Questions and answers on a minibinder for a DUF952 domain-containing protein

The target is the DUF952 domain-containing protein from Oculatella sp. LEGE 06141, and the binder is a 79-residue minibinder.

Target sequence: MGLIIHIAHPEHWQTAQTQGEYRPEGLEVEGFIHCSTVEQVIQVANAFYRGQHGLVLLVIDMERVRSPIKVEPPIHPNPEQADSVAEEQYPHIYGSLNLDAIVQVVDFSPNANGTFTLPAALKSV

Starting binder sequence: MDYRRLYEELIRRVKRHLGKEAAREIYRMLYREGEKARSAAELEELLEFAKELIKSFGPEERRRLAGVYMFLYNALRSR

Computed backbone of the complex, before any changes:
């Protein structure tokens, strides 16, 4: 039962702290917030967030999230890599994220080469 | 760039039915245009077009385009 992780850009997280709920632009556009498990988050970060600074990881207790959560496969982000392998499933939050579902906020910076590794704070979760 | 005019036929076709293959066509188009973009301003224009296109579909259809916004937004932030 569990914890899921969301990689948040600083502009969306800063806005959430002022407004009292997390509503990133992607939620308005796609209809849900992208999440991952602790085991998935680094591959997502290295695939999509390489070299980006100021990010935070929102560690979310699924039991506390008020919006519906669905676990479903993503579309492939690079169409040239669209192989017919079984697609990995990711948690999606269908609505805004209530802040009291966030049990930890972890600064998330890339290594010097732009890649990410799991922060020490998340190794105990 | 006026992406709505440039891709008018594709948009009309996929608006009739957004299935798995049509979603891949949109993804391929947006990915290629993102790679062609020479500046952050061009990526911003493409992102705005992509946002309007995705939002023009219903909730069920938007799921077929999951990840497109995330890809483009992060491409812009990498420039």
């Amino acid at each position: 039962m569990g914890l899921i992780i969301h990689i948040a850009h600083p502009e969306h997280w800063q806005t959430a702290q002022t407004q009292g709920e997390y509503r990133p632009e992607g939620l308005e556009v796609e209809g849900f917030i992208h999440c991952s498990t602790v085991e998935q988050v680094i591959q997502v970060a290295n695939a999509f967030y390489r070299g980006q600074h100021g990010l935070v990881l929102l560690v979310i207790d699924m039991e506390r999230v008020r919006s519906p959560i669905k676990v479903e496969p993503p579309i492939h982000p690079n169409p040239e890599q669209a192989d017919s392998v079984a697609e990995e499933q990711y948690p999606h939050i269908y609505g805004s994220l209530n802040l009291d579902a966030i049990v930890q906020v972890v600064d998330f910076s890339p290594n010097a080469n732009g890649t990410f590794t799991l922060p020490a704070a998340l190794k105990s979760v | 760039m006026d992406y709505r005019r440039l891709y008018e036929e594709l948009i009309r076709r996929v608006k009739r039915h957004l299935g798995k293959e049509a979603a891949r066509e949109i993804y391929r188009m947006l990915y290629r245009e993102g790679e062609k973009a020479r500046s952050a301003a061009e990526l911003e224009e493409l992102l705005e077009f992509a946002k309007e296109l995705i939002k023009s579909f219903g909730p069920e259809e938007r799921r077929r385009l999951a990840g497109v916004y995330m890809f483009l937004y992060n491409a812009l932030r990498s420039r």

Every structure and every effect on binding described here is computed by a prediction model, so treat them all as reasonable guesses and not as measurements.

Round 1 makes one replacement, Y27R. Y27 sits on helix 2 of the binder, where its aromatic ring rests against the target's P79. Arginine trades that ring for a long, positively charged chain. Would the Y27R variant bind the target weaker than the running best, or stronger?

Result: Weaker, most likely, and by a wide margin. The running best stays as it was. The model doesn't settle on a trustworthy placement for R27, so its new contacts are unknown. A likely reason is the loss of the aromatic ring, which suits a proline surface better than a charged chain does.

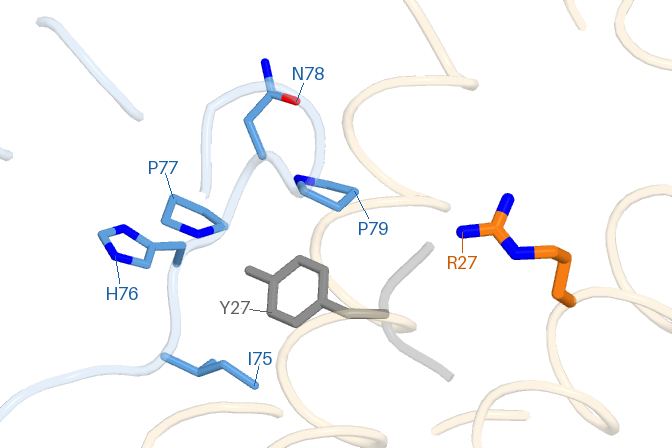
Close-up of Y27R laid onto the earlier design's pose, with the old side chain in gray, the new one in orange and the target's I75, H76, P77, N78 and P79 in blue. Each close-up shows one of several predicted models, with close polar atoms joined by dashes; the text goes by what most predictions agree on, which may be fewer bonds.

Round 2 makes the replacement Y73K on helix 4. Y73 lies against the target's H9 and H12 and hydrogen-bonds to the target's E11. Lysine could still attract E11 through its charge, but it has no ring. Would you keep the Y73K variant or drop it?

Result: Drop it; binding is predicted to suffer plainly. The running best is unchanged. No reliable pose comes back for K73, so whether it reaches E11 can't be said. The outcome fits the idea that the ring beside the two histidines matters, and that charge alone doesn't replace it.

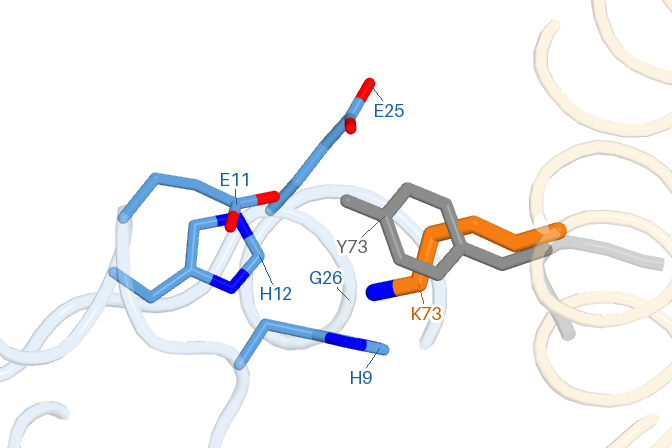
Close-up of Y73K with the target's H9, E11, H12, E25 and G26.

Round 3 joins two replacements, K51G/L65Q. K51, on helix 3, forms a salt bridge with the target's E25 and also lies against V29. L65, on helix 4, only grazes the target's E30. What's K51G/L65Q likely to do to binding?

Result: Likely diminish it, and strongly. The running best carries on without either replacement. The model is unsure where both new residues sit. Glycine has no side chain to pair with E25, which may account for much of the loss, but the two changes came together and their shares can't be separated.

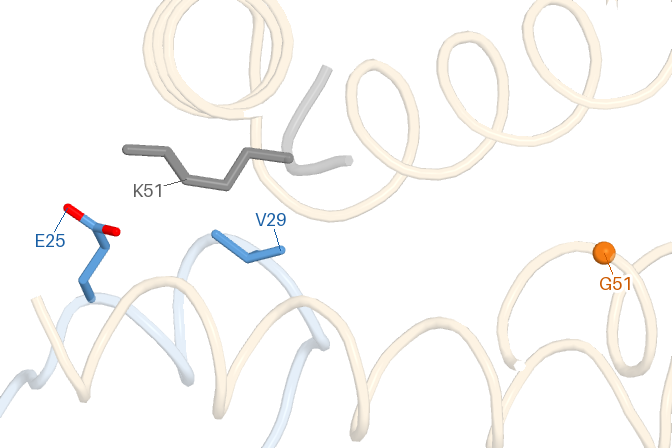
Close-up of K51G laid onto the earlier design's pose, with the target's E25 and V29.

Round 4 makes the replacement N74S on helix 4. N74 hydrogen-bonds to the target's H9 and Q52 and nestles against F48 and Y49. Serine is also polar, but shorter. Would the N74S variant bind the target weaker than the running best, or stronger?

Result: Weaker, most likely, by a large step, so the running best keeps N74. The placement of S74 is too uncertain to read contacts from. Serine's shorter side chain may simply fail to reach the partners that asparagine holds.

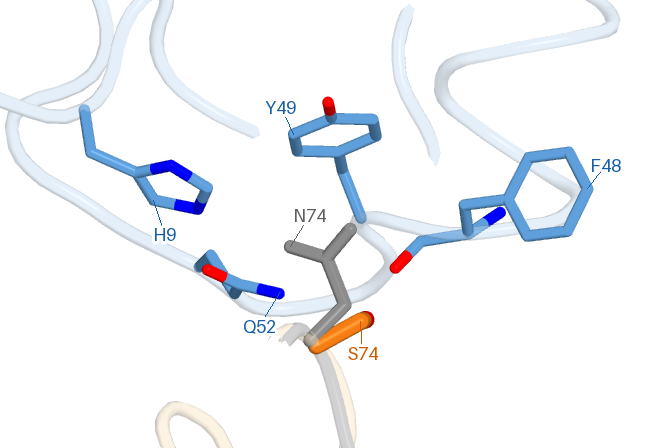
Close-up of N74S laid onto the earlier design's pose, with the target's H9, F48, Y49 and Q52.

Round 5 pairs N74I/R77K, both on helix 4. N74 has the contacts just described, and R77 forms a salt bridge with the target's E11. Isoleucine is greasy and branched, while lysine keeps the positive charge of arginine. Would you keep the N74I/R77K variant or drop it?

Result: Drop it; binding is predicted to suffer badly. The running best stands. Neither new residue gets a dependable position in the model. Isoleucine's side chain can't hydrogen-bond, which probably hurts at position 74, though the pairing leaves the part played by R77K open.

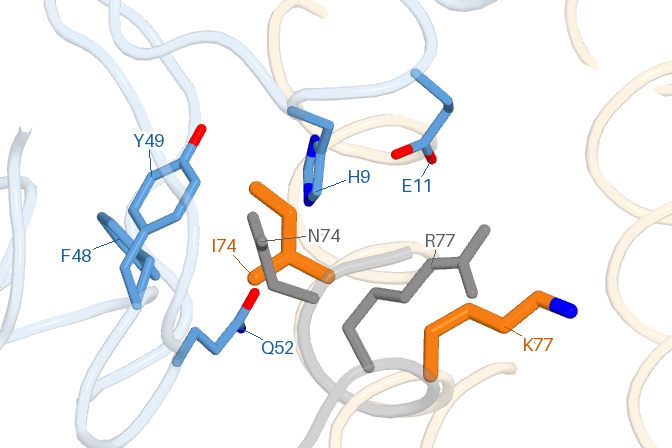
Close-up of N74I and R77K with the target's H9, E11, F48, Y49 and Q52.

Round 6 pairs Y31W/Y69R. Y31, on helix 2, touches the target's N78 and P79. Y69, on helix 4, hydrogen-bonds to the target's E25 and lies against E25, G26, V29 and E30. One replacement swaps one aromatic for a larger one; the other brings a positive charge to a spot with two glutamates. What's Y31W/Y69R likely to do to binding?

Result: Likely enhance it, by a plain margin. Both replacements are carried forward into the running best. R69 now forms salt bridges with the target's E25 and E30, and W31 moves over to F48. Nearby, the binder's R62 reaches E30 and R63 reaches F32 and E72, while G67 loses a backbone hydrogen bond to E30. Opposite charges meeting at position 69 are a likely cause, but W31 could share the credit.

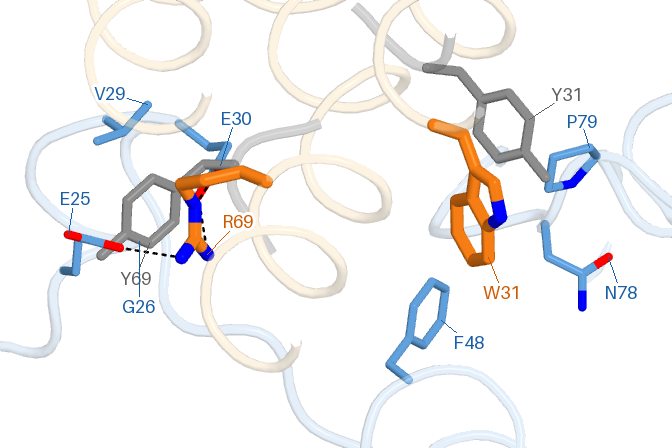
Close-up of Y69R and Y31W with the target's E25, G26, V29, E30, F48, N78 and P79.

Round 7 makes the replacement L18P. L18 sits in a loop of the binder and has no lasting contact with the target. Proline is more rigid than leucine. Would the L18P variant bind the target weaker than the running best, or stronger?

Result: Stronger, most likely, and by a large margin, so L18P joins the running best. P18 doesn't touch the target either. The one contact gained is the binder's E21 coming near the target's D83, and two negative charges side by side shouldn't help. The contacts therefore don't explain the gain; a stiffer loop that better holds the binder's own shape is only a guess.

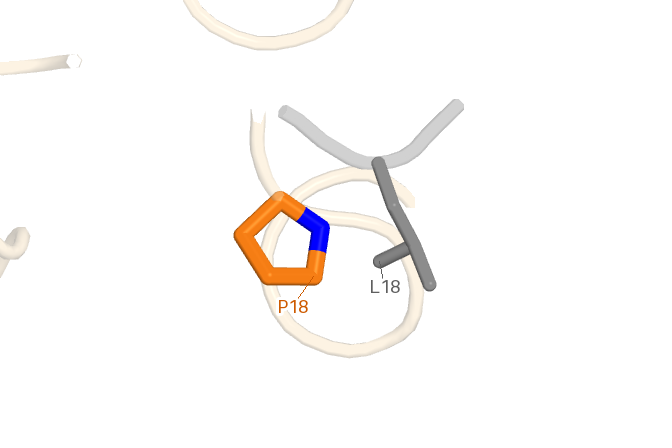
Close-up of L18P, with no target residue close enough to be drawn.

Round 8 pairs Y27R/R62N. In the running best, Y27 now lies against the target's I75, H76 and P79 and hydrogen-bonds to the backbone of H76. R62, on helix 4, rests on the target's E30. Would you keep the Y27R/R62N variant or drop it?

Result: Drop it; binding is predicted to suffer heavily. The running best doesn't change. R27 makes only faint contact with H76, P77, N78 and P79, whereas N62 stays on E30 and hydrogen-bonds to its backbone. The lost tyrosine contacts are the likelier problem, in line with the first round, though the pair doesn't prove it.

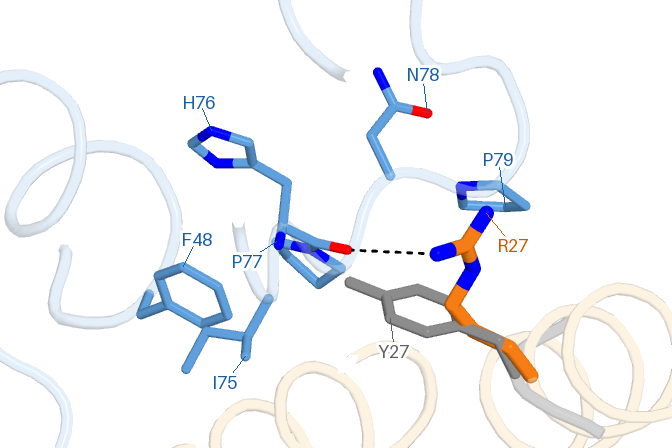
Close-up of Y27R with the target's F48, I75, H76, P77, N78 and P79.

Round 9 makes the replacement K20Y on helix 2. K20 forms a salt bridge with the target's D83 and lies against it. Tyrosine is aromatic and uncharged. What's K20Y likely to do to binding?

Result: Likely diminish it, plainly. The running best keeps K20. Y20 finds no lasting contact with the target, so the salt bridge to D83 goes and nothing takes its place. Losing that positive charge is the probable reason.

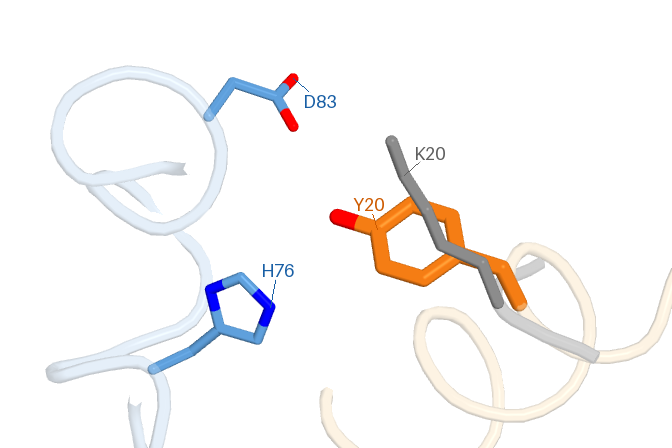
Close-up of K20Y with the target's H76 and D83.

Round 10 pairs R24K/R69Q. R24, on helix 2, forms a salt bridge with the target's D83. R69 holds its salt bridges with the target's E25 and E30. Lysine keeps the charge at 24, while glutamine removes it at 69. Would the R24K/R69Q variant bind the target weaker than the running best, or stronger?

Result: Weaker, most likely, by a wide margin, and neither replacement is kept. The model gives no firm position for K24 or Q69. Glutamine can't form a salt bridge with the glutamates, which may be the larger loss, but R24K can't be cleared.

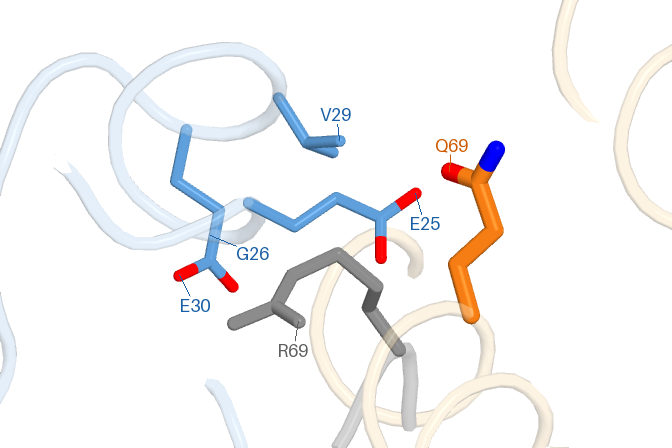
Close-up of R69Q with the target's E25, G26, V29 and E30.

Round 11 makes the replacement A66K on helix 4. A66 is a small residue lying against the target's E30. Lysine is much longer and carries a charge opposite to glutamate's. Would you keep the A66K variant or drop it?

Result: Drop it; binding is predicted to suffer greatly. The running best keeps A66. Where K66 ends up is unclear from the model. The favorable charge evidently isn't enough, and the likely trouble is a lack of room for a long side chain.

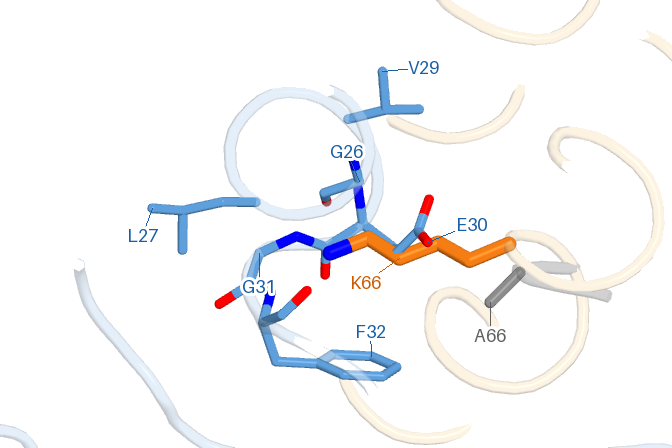
Close-up of A66K laid onto the earlier design's pose, with the target's G26, L27, V29, E30, G31 and F32.

Round 12 pairs R28F/K55L. R28, on helix 2, lies against the target's P79, and K55, on helix 3, lies against V29. Both replacements trade a charged side chain for a greasy one. What's R28F/K55L likely to do to binding?

Result: Likely nothing much; the two designs come out about level. The running best stays as it was. F28 touches P77 and P79, and L55 still meets V29. Elsewhere, Y27 loses its hydrogen bond to the backbone of H76 and R69 its salt bridge with E25. These small gains and losses may roughly cancel.

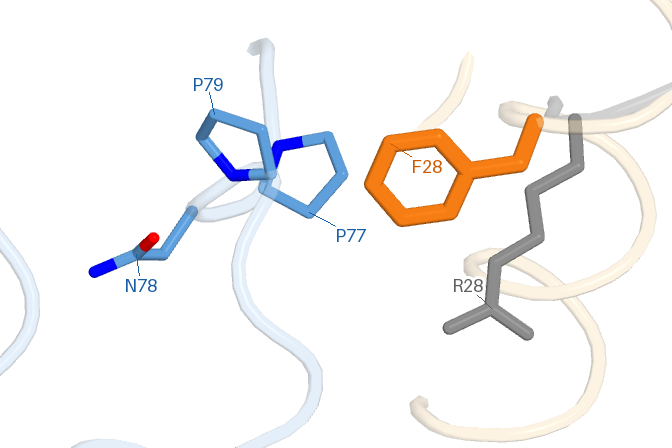
Close-up of R28F with the target's P77, N78 and P79.

Round 13 pairs K55R/R69M. K55 lies against the target's V29, and R69 bridges E25 and E30. Arginine keeps the charge at 55, while methionine drops it at 69. Would the K55R/R69M variant bind the target weaker than the running best, or stronger?

Result: Weaker, most likely, and by a lot, so the running best holds. M69 still rests on E30 but has no salt bridge, and R55 has no lasting contact. Losing the charge at 69 is the likelier cause, though K55R may contribute.

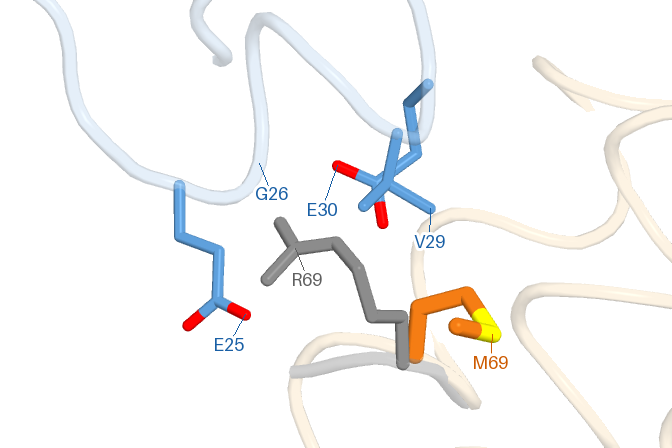
Close-up of R69M with the target's E25, G26, V29 and E30.

Round 14 pairs R24Y/R62Q. R24 forms its salt bridge with the target's D83, and R62 rests on E30. Both replacements remove a positive charge. Would you keep the R24Y/R62Q variant or drop it?

Result: Drop it; binding is predicted to suffer severely. The running best is unaltered. Y24 turns to P79 instead of D83, and Q62 scarcely meets V29 and E30. Fewer positive charges facing acidic residues is a sensible explanation, with the blame shared between the two positions.

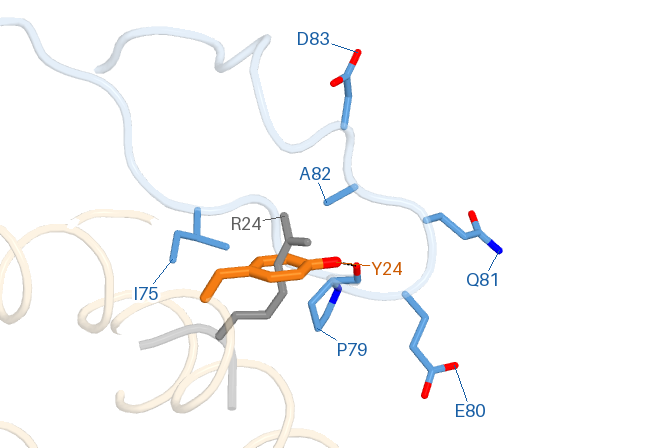
Close-up of R24Y with the target's I75, P79, E80, Q81, A82 and D83.

Round 15 makes the replacement A66M. A66 is again the small residue against the target's E30. Methionine is long like lysine, but uncharged. What's A66M likely to do to binding?

Result: Likely diminish it, by a large amount. The running best keeps its alanine. M66 has no dependable pose. Since a charged and an uncharged long side chain both fare badly here, size looks like the common problem.

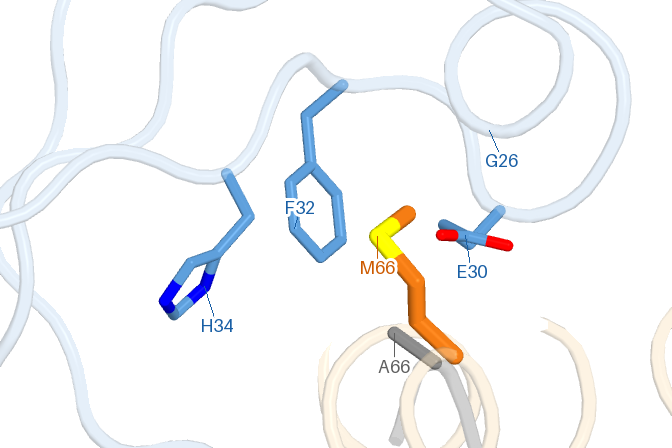
Close-up of A66M laid onto the earlier design's pose, with the target's G26, E30, F32 and H34.

Round 16 pairs K20R/R64H. K20 forms its salt bridge with the target's D83, while R64, on helix 4, has only slight contact with I75. Would the K20R/R64H variant bind the target weaker than the running best, or stronger?

Result: Probably neither; roughly equal. The running best stays in place. R20 keeps the salt bridge with D83 and adds one with E87, and H64 hydrogen-bonds to H76. Keeping a positive charge at 20 probably preserves what matters there, yet the extra contacts bring no predicted gain.

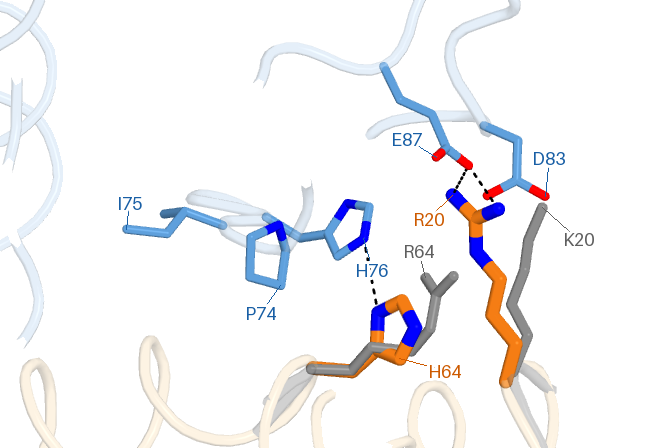
Close-up of R64H and K20R with the target's P74, I75, H76, D83 and E87.

Round 17 makes the replacement N74P. In the running best, N74's side chain hydrogen-bonds to the target's H9 and to the backbone of F48, its own backbone hydrogen-bonds to Q52, and it lies against Y49 and Q52. Would you keep the N74P variant or drop it?

Result: Drop it; binding is predicted to suffer sharply. The running best retains N74. The model can't place P74 with confidence. Proline has no polar side chain to take over asparagine's hydrogen bonds, which is reason enough to expect a loss.

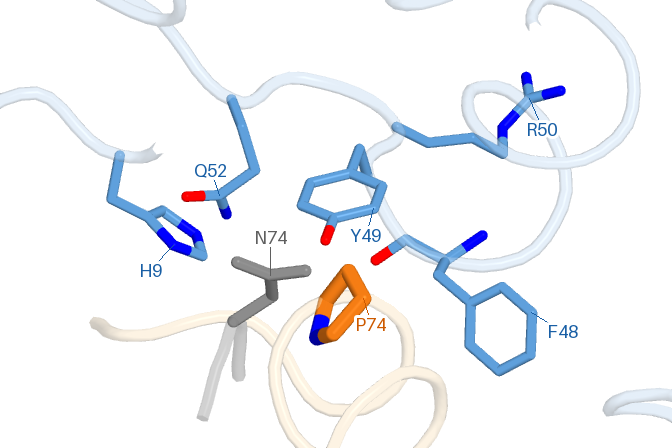
Close-up of N74P laid onto the earlier design's pose, with the target's H9, F48, Y49, R50 and Q52.

Round 18 pairs A66K/F71M, both on helix 4. A66 lies against the target's E30, and F71 only brushes F48. What's A66K/F71M likely to do to binding?

Result: Likely diminish it, again by a large amount, so the running best is kept. Both new residues lack a reliable placement. A66K already looked poor alone, so the crowding suspected at 66 is enough to expect a loss; what F71M adds is unknown.

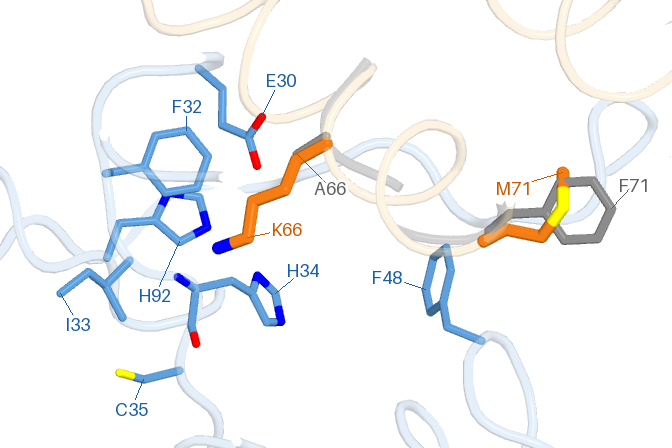
Close-up of A66K and F71M laid onto the earlier design's pose, with the target's E30, F32, I33, H34, C35, F48 and H92.

Which design comes out best overall? It is the starting binder with Y31W, Y69R and L18P, predicted to bind far better than the start.

Final binder sequence: MDYRRLYEELIRRVKRHPGKEAAREIYRMLWREGEKARSAAELEELLEFAKELIKSFGPEERRRLAGVRMFLYNALRSR

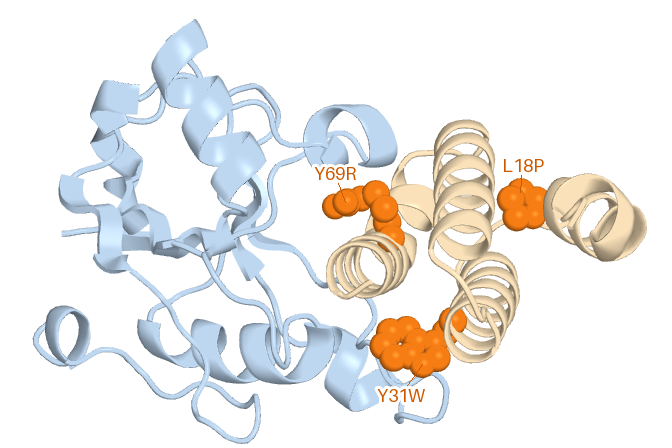
The whole final complex, with the target in pale blue, the binder in pale orange and the side chains that differ from the start as orange spheres.

What does this target want from a binder? The predictions favor positive charge facing its acidic residues. Binder position 20 should carry lysine or arginine toward D83, and R24 points to the same residue. Arginine at 69 faces E25 and E30, with K51 also meeting E25. The evidence at 24, 51 and 69 comes only from paired replacements, so it is suggestive, not settled.

The predictions also favor tyrosine at 27, against I75, H76 and P79, and at 73, beside H9, H12 and E11. Position 74 wants asparagine: serine and proline each fare far worse alone, and isoleucine does so in a pair. Position 66 wants something small, as lysine and methionine both look costly.

Positions 28 and 55 seem more forgiving, since greasy side chains there together leave the prediction level. L18P is a reminder that a residue far from the target can matter, even when the contacts don't say why. What to avoid, then, is bulk at 66, lost charge opposite the acidic residues, and any swap at 74 that gives up asparagine's hydrogen bonds.